Point mutations in a nanobody modelled against a Paracoccus helix-turn-helix protein

The starting design is a 116-residue nanobody (VHH) that sits across two helices of a Paracoccus helix-turn-helix protein and the loop that follows the first of them. All structures and effects described here come from structure prediction, and real binding may differ.

Target sequence: MNKGWFDRLVLAIEADDRGMRELSRLAGVGPNYVQQMIKNHKEPGADRLARILDVLGKKNALYILTGIKADDDDLAFLAVLQSLRPDVKNQAKALLASMQADGENATQSPSVNQEDSPTEQ

Starting binder sequence: EVKLVESGGGLVQPGGSLRLSCAASGSISSFLLVGWYRQTPGKQRDLVADISDLGYTDYGDSVKGRFTISRDNTKNTVYLQMNSLKPEDTAVYYCYGYAKGNKRYWGQGTQVTVSS

The two are predicted to dock like this:
């Protein structure tokens, strides 16, 4: 299990402008739960954790659980992608792959003289 | 859209009692937290009391021991019993709900006036 998630959870809580008491209250776990959790270094069970992560928000939840930092645009893009019909999603993937390949060709060394020329610097 | 509607406000003498009710247009069980804030002119809204879906309660320091929050899921309503009322309890009382996704809901407010 990723042992760093609890440390990231504590950091996210400490960085939140609302404070420990307010976060604990909004999570519905009682106003003192979060303070006691941190004071006692006690990892929350799944229900308590899910409630706290919901209050902290999707960006924090992703970072706490996985270590992955994503901005609001990344999350919004993922939501759009997940909502697409499979055929439309495949077309979007193909377009993005084409755009990325053009960018990589633009950065390739001139000494790699491929017969397919880069289109963009 | 969830709507919160308060009732039970009014004028009462010091030492008197009032019971506020807040009815939700949707299920009250969808709120992680439901309760009451109050506001006097020129000041921010202050927590009076709330109750979570798990039954945990919280009270503002100035109302502990005098006010009691409860919920009735069968009537889809939250109640605030206010006893031993003081002039400083005079305010507009707002029903408040908090739901998953950091969604916040406010009622329109009901006036409580404690005066001789």
């Amino acid at each position: 299990m990723n042992k760093g998630w609890f440390d990231r959870l504590v950091l996210a809580i400490e960085a939140d402008d609302r404070g420990m008491r307010e976060l604990s209250r909004l999570a519905g776990v009682g106003p003192n739960y979060v303070q006691q959790m941190i004071k006692n270094h006690k990892e929350p069970g799944a229900d308590r954790l899910a409630r706290i992560l919901d209050v902290l928000g999707k960006k924090n939840a992703l970072y706490i659980l996985t270590g992955i930092k994503a901005d609001d645009d990344d999350l919004a893009f993922l939501a759009v992608l997940q909502s697409l019909r499979p055929d439309v999603k495949n077309q979007a993937k193909a377009l993005l792959a084409s755009m990325q390949a053009d960018g990589e060709n633009a950065t390739q060394s001139p000494s790699v003289n491929q017969e397919d020329s880069p289109t963009e610097q | 859209e969830v709507k919160l509607v308060e009732s039970g406000g009014g004028l009462v003498q010091p030492g008197g009692s009032l019971r506020l009710s807040c009815a939700a247009s949707g299920s009250i069980s969808s709120f992680l937290l439901v309760g009451w804030y109050r506001q006097t002119p020129g000041k921010q809204r202050d927590l009076v009391a709330d109750i979570s879906d798990l039954g945990y309660t919280d009270y503002g320091d100035s109302v502990k021991g005098r006010f009691t929050i409860s919920r009735d899921n069968t009537k889809n309503t939250v109640y605030l019993q206010m006893n031993s009322l003081k002039p400083e309890d005079t305010a507009v009382y707002y029903c408040y709900g908090y739901a998953k996704g950091n969604k916040r809901y406010w009622g329109q407010g009901t006036q409580v006036t404690v005066s001789s």

Residues are numbered sequentially along each chain, not by an antibody scheme. In CDR1, binder Leu33 rests against target Arg25 and Leu26. CDR2 lies along the target loop from Gly28 to Pro31, and its Asp50, Asp53 and Asp58 form salt bridges with target Arg25, Arg51 and Arg21, respectively. Framework Tyr37 also hydrogen bonds to target Arg25. In CDR3, Tyr98 meets target Leu26, Gly101 and Asn102 hydrogen bond to target Asp54, and Arg104 lies near the like charge of target Arg18.

Each mutant is built on and compared with the reference, the best design up to that point, which is initially the starting design. All mutations are in the binder.

The Leu32Tyr change in CDR1 seems to help predicted binding. The leucine only grazes target Leu26, Gly28, Arg51 and Asp54. The tyrosine settles against target Leu26, Ala27, Arg51, Asp54 and Val55, and hydrogen bonds to Asp54. Binder Lys100 loosens from that aspartate, and binder Asn102 loses a bond to the backbone of target Val55. A side chain with a polar tip plausibly suits this partly charged site better than a purely aliphatic one. The mutation is carried forward, and this mutant becomes the reference.

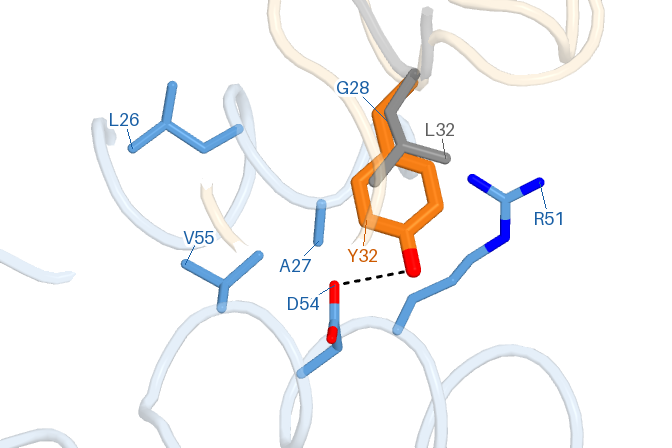
Leu32Tyr among target Leu26, Ala27, Gly28, Arg51, Asp54 and Val55, with the old side chain in gray, the new one in orange and target residues in blue. The close-ups each come from a single predicted structure, whose polar contacts are dashed; a bond that most other predictions lack is treated as absent in the text.

With Tyr56Phe in CDR2, the binder is expected to bind the target as before. Both rings lie against Val29 and Gly30 in the target loop. The mutation removes only the hydroxyl, which therefore appears to contribute little. The reference keeps Tyr56.

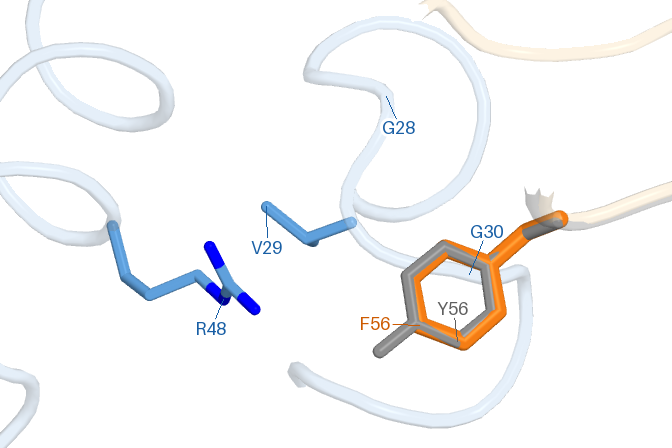
Tyr56Phe beside target Gly28, Val29, Gly30 and Arg48.

Relative to the reference, Tyr96Phe probably binds the same in the model. This tyrosine at the base of CDR3 only brushes target Leu26, and the phenylalanine makes no lasting contact. Binder Asp58 also stops leaning on target Arg25, with no evident cost. Position 96 seems to lie at the margin of the interface, and the mutation is not kept.

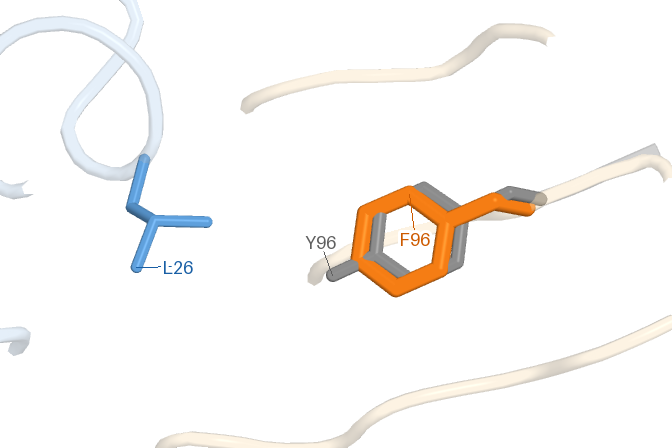
Tyr96Phe near target Leu26.

The Tyr98Met change in CDR3 seems to hurt predicted binding severely. In the reference, the tyrosine lies against both Leu26 and Val55 of the target, whereas methionine reaches only Leu26. Binder Tyr96 gains contact with that leucine, but binder Tyr32 loses it, and binder Asp58 leaves target Pro31. A broad, rigid ring probably covers this hydrophobic patch in a way that a thin, flexible chain cannot. Tyr98 stays.

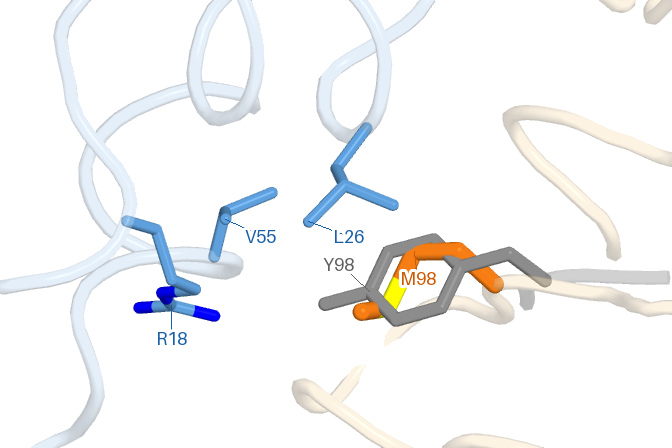
Tyr98Met with target Arg18, Leu26 and Val55.

Carrying Asn102Ser in CDR3, the binder is predicted to bind as readily as before. Serine preserves the hydrogen bond that asparagine makes to the backbone of target Asp54, so the shorter polar side chain appears sufficient. Contacts from binder Tyr32 to target Val55 and from binder Asp58 to target Arg25 lapse without changing the outcome. The reference is unchanged.

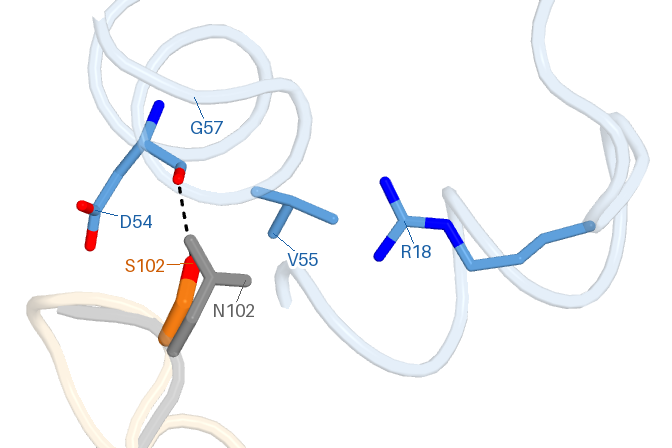
Asn102Ser with target Arg18, Asp54, Val55 and Gly57.

Compared with the reference, Tyr98Leu is expected to bind far worse. Like methionine, leucine keeps the contact with target Leu26 and misses Val55. Binder Tyr32 loses its hold on both of those residues, and binder Asp58 again leaves target Pro31. Hydrophobicity alone is thus unlikely to be enough at position 98. The tyrosine's reach and flat shape may matter, perhaps also by supporting Tyr32, although these mutants do not separate the ring from its hydroxyl. The mutation is dropped.

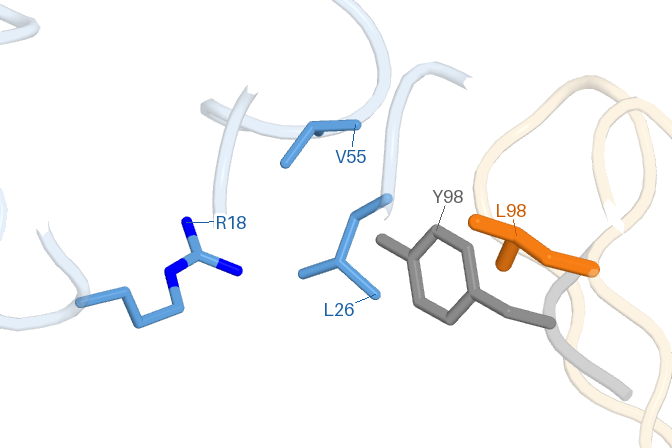
Tyr98Leu with target Arg18, Leu26 and Val55.

The Thr57Tyr change in CDR2 seems to do nothing to predicted binding. Threonine has only a glancing contact with target Pro31, and the much larger tyrosine gains nothing more. The side chain probably points away from the target, leaving the added ring with no surface to cover. Thr57 remains.

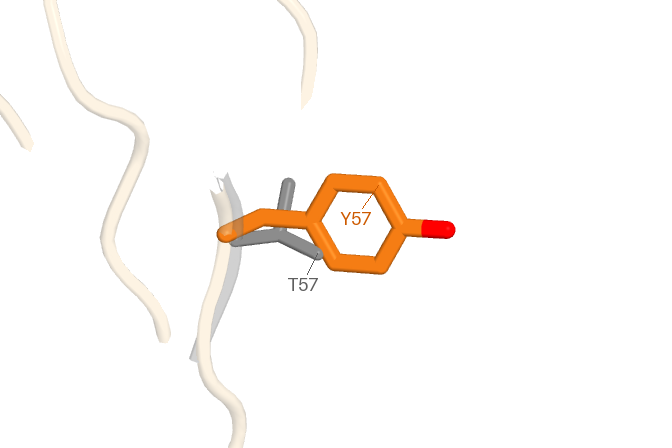
Thr57Tyr, with no target residue close enough to be drawn.

With Tyr56Gly, the binder is predicted to bind the target less readily. Removing the side chain abolishes the contact with target Val29 and Gly30, and binder Asp58 slips off target Arg25. Since phenylalanine is tolerated here, the ring is the likely useful part: a glycine in the target leaves the backbone exposed for a flat group to lie against. Glycine in the binder may also make CDR2 more flexible. The reference retains its tyrosine.

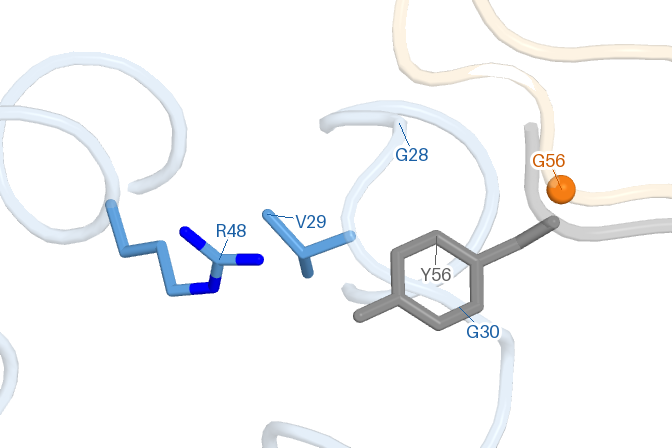
Tyr56Gly beside target Gly28, Val29, Gly30 and Arg48.

Against the reference, Asp58Glu in CDR2 probably binds equally well in the model. The longer glutamate keeps the salt bridge with target Arg21 but gives up the aspartate's contacts with Arg25 and Pro31, while binder Leu54 picks up target Val29. Either acid can evidently reach the flexible arginine, and the contacts given up seem minor. The mutation is not adopted.

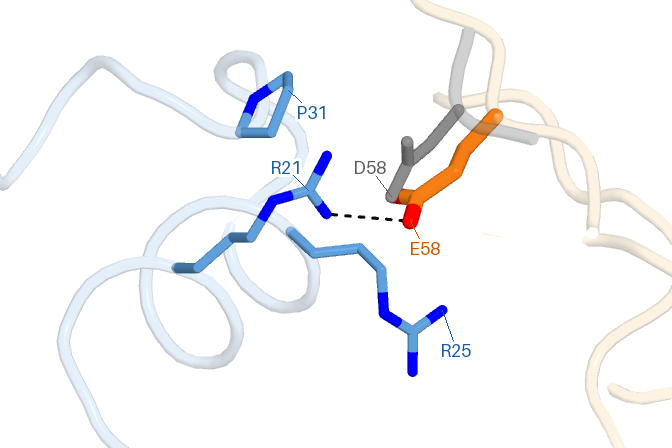
Asp58Glu with target Arg21, Arg25 and Pro31.

The Asp50Gly change in CDR2 appears to leave predicted binding unaltered. The aspartate lies against target Arg25 and forms a salt bridge with it. Glycine makes no stable contact, and the hydrogen bond from binder Tyr37 to the same arginine disappears too. The contacts do not explain why these losses are tolerated, though exposed ion pairs often gain little over interaction with water. Asp50 stays in the reference.

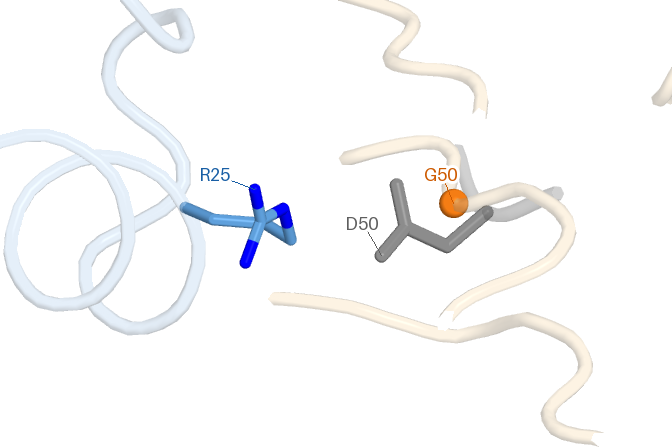
Asp50Gly beside target Arg25.

Once Asp53Tyr is introduced in CDR2, the binder is expected to bind less readily. The aspartate forms a salt bridge with target Arg51. Tyrosine instead rests against target Gly28 and Arg51 and hydrogen bonds to Asp47 and Arg51. Meanwhile, binder Leu54 loses target Arg51, and binder Asp58 loses target Pro31. The new contacts apparently do not make up for the missing charge or the disturbance of neighbouring residues. The mutation is set aside.

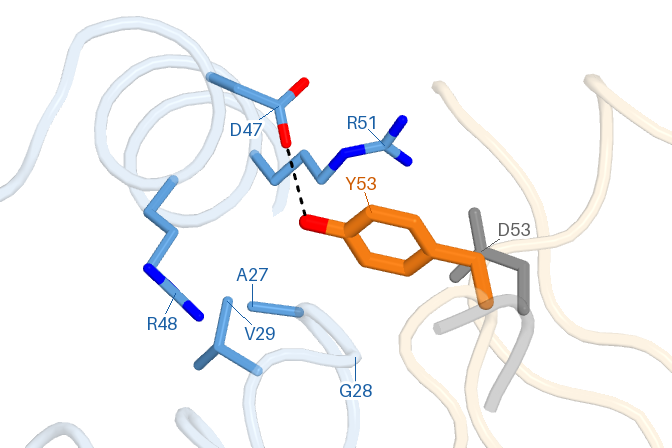
Asp53Tyr with target Ala27, Gly28, Val29, Asp47, Arg48 and Arg51.

Relative to the reference, Asp53Trp is likewise predicted to bind worse. Tryptophan hydrogen bonds to the backbone of target Ala27 and Gly28 and lies against Gly28, Asp47 and Arg51, but cannot replace the salt bridge. Binder Leu54 shifts from target Arg51 to Val29. The hydrogen bond from binder Tyr37 to target Arg25 and the salt bridge from binder Asp58 to target Arg21 are also lost. Both aromatic mutants suggest that this position prefers a compact acid, although lost charge and added bulk cannot be told apart. Asp53 is retained.

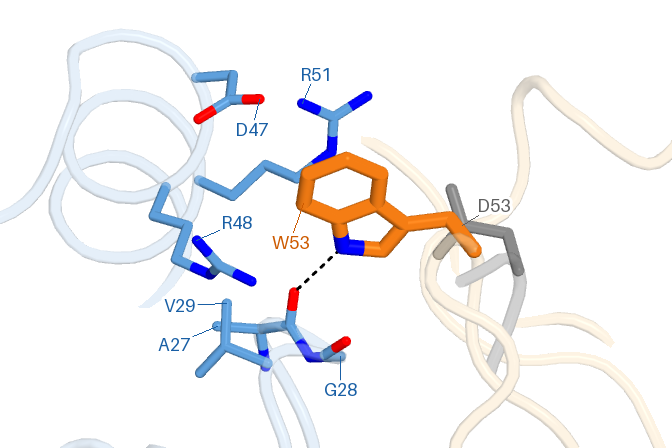
Asp53Trp with target Ala27, Gly28, Val29, Asp47, Arg48 and Arg51.

The Tyr32Gln change seems to make no difference to predicted binding. Glutamine only skims target Leu26, Ala27, Gly28, Arg51 and Asp54, without the tyrosine's close fit or its hydrogen bond. Binder Lys100 returns to target Asp54, and binder Asp58 leaves target Arg25. The tyrosine's close contacts therefore do not by themselves explain its advantage over leucine. Polarity, which glutamine shares, may be what helps beside the charged target residues. The reference keeps Tyr32.

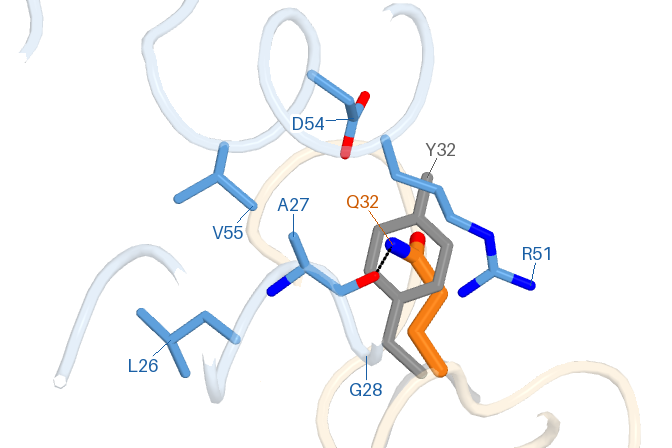
Tyr32Gln among target Leu26, Ala27, Gly28, Arg51, Asp54 and Val55.

With Thr57Ser, the binder is expected to bind the target as before. Removing the methyl group ends the faint contact with target Pro31. Smaller and larger side chains are both neutral here, consistent with a position that takes little part in the interface. The mutation is not carried forward.

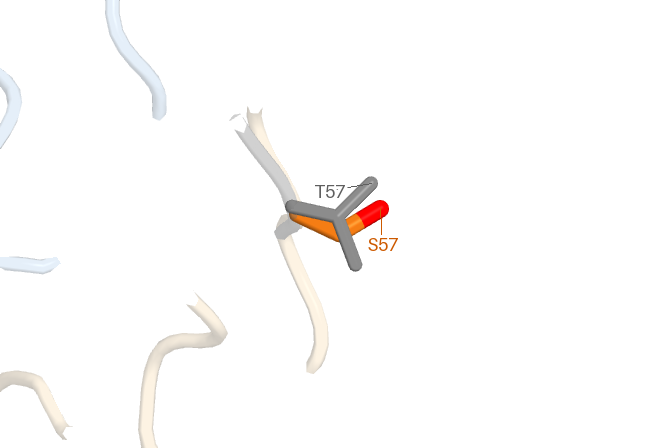
Thr57Ser, with no target residue near enough to be shown.

Compared with the reference, Asn102Phe probably binds the same in the model. Asparagine bonds to the backbone of target Asp54, whereas phenylalanine spreads over target Leu53, Asp54, Gly57, Lys58 and Ala61 and bonds to Asp54 through its own backbone. Elsewhere, binder Tyr56 gains target Pro31, binder Lys100 forms a salt bridge with target Asp47, and binder Arg104 bonds to the backbone of target Asp54. In exchange, binder Tyr32 loses target Leu26 and Val55, and binder Leu33 loses target Arg25. The gains, mostly around CDR3, may be offset by the losses in CDR1. Asn102 remains.

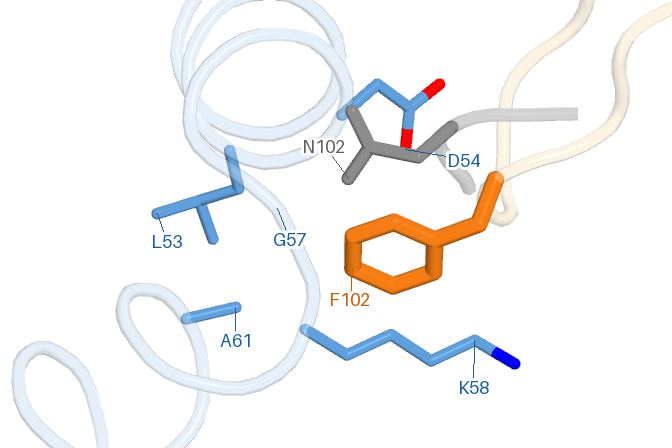
Asn102Phe with target Leu53, Asp54, Gly57, Lys58 and Ala61, the old binder being laid onto the new pose.

The Tyr96Asn change appears to have no effect on predicted binding. Asparagine loses the tyrosine's marginal contact with target Leu26. Binder Arg104 moves from near target Arg18 to near Arg25, trading one like-charge neighbour for another. The interface seems to need neither the hydroxyl nor the ring at position 96, and the reference is unchanged.

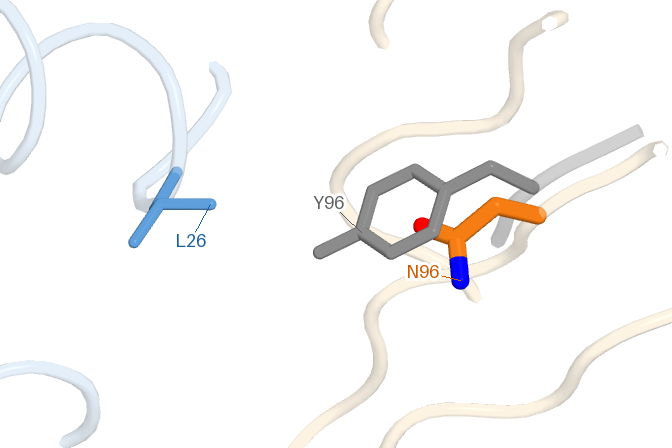
Tyr96Asn near target Leu26.

With Lys100Pro in CDR3, the binder is predicted to bind the target more readily. Lysine and proline both make only fleeting contact with target Asp54, so direct contacts do not explain the gain. Proline restricts the backbone and may steady the turn that presents binder Gly101 and Asn102 to that aspartate. Removing a positive charge could also help against an arginine-rich surface. The mutation is kept, and this mutant becomes the reference.

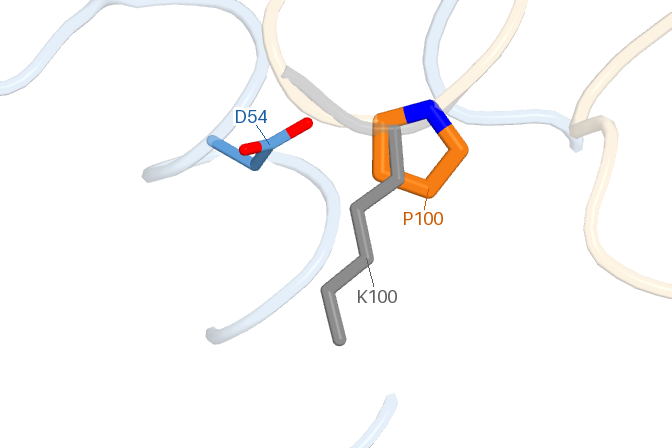
Lys100Pro beside target Asp54.

The best design overall is Leu32Tyr + Lys100Pro. It is predicted to bind far better than the starting design, with moderate confidence in the modelled interface.

Final binder sequence: EVKLVESGGGLVQPGGSLRLSCAASGSISSFYLVGWYRQTPGKQRDLVADISDLGYTDYGDSVKGRFTISRDNTKNTVYLQMNSLKPEDTAVYYCYGYAPGNKRYWGQGTQVTVSS

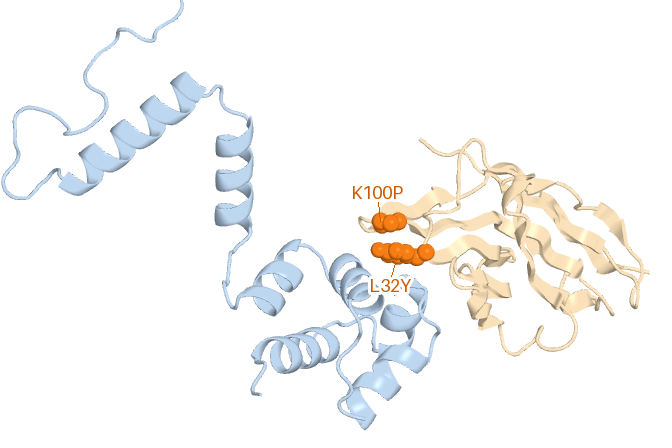
The whole final complex, with the target in pale blue, the binder in pale orange and the side chains of Leu32Tyr + Lys100Pro as orange spheres.

For this target, the predictions favor a binder that covers the hydrophobic patch around target Leu26 with Tyr98, the most sensitive position tested. They also favor an aromatic ring, tyrosine or phenylalanine, at binder position 56 over target Val29 and Gly30, and aspartate at binder position 53 facing target Arg51. Binder position 32 does well with tyrosine or glutamine beside target Arg51 and Asp54, and proline is preferred to lysine at binder position 100. Either acid serves at binder position 58 opposite target Arg21, while binder positions 50, 57, 96 and 102 tolerate the substitutions tried. The changes to avoid in the binder are methionine or leucine at 98, glycine at 56 and bulky aromatics at 53, where added contacts come with weaker predicted binding.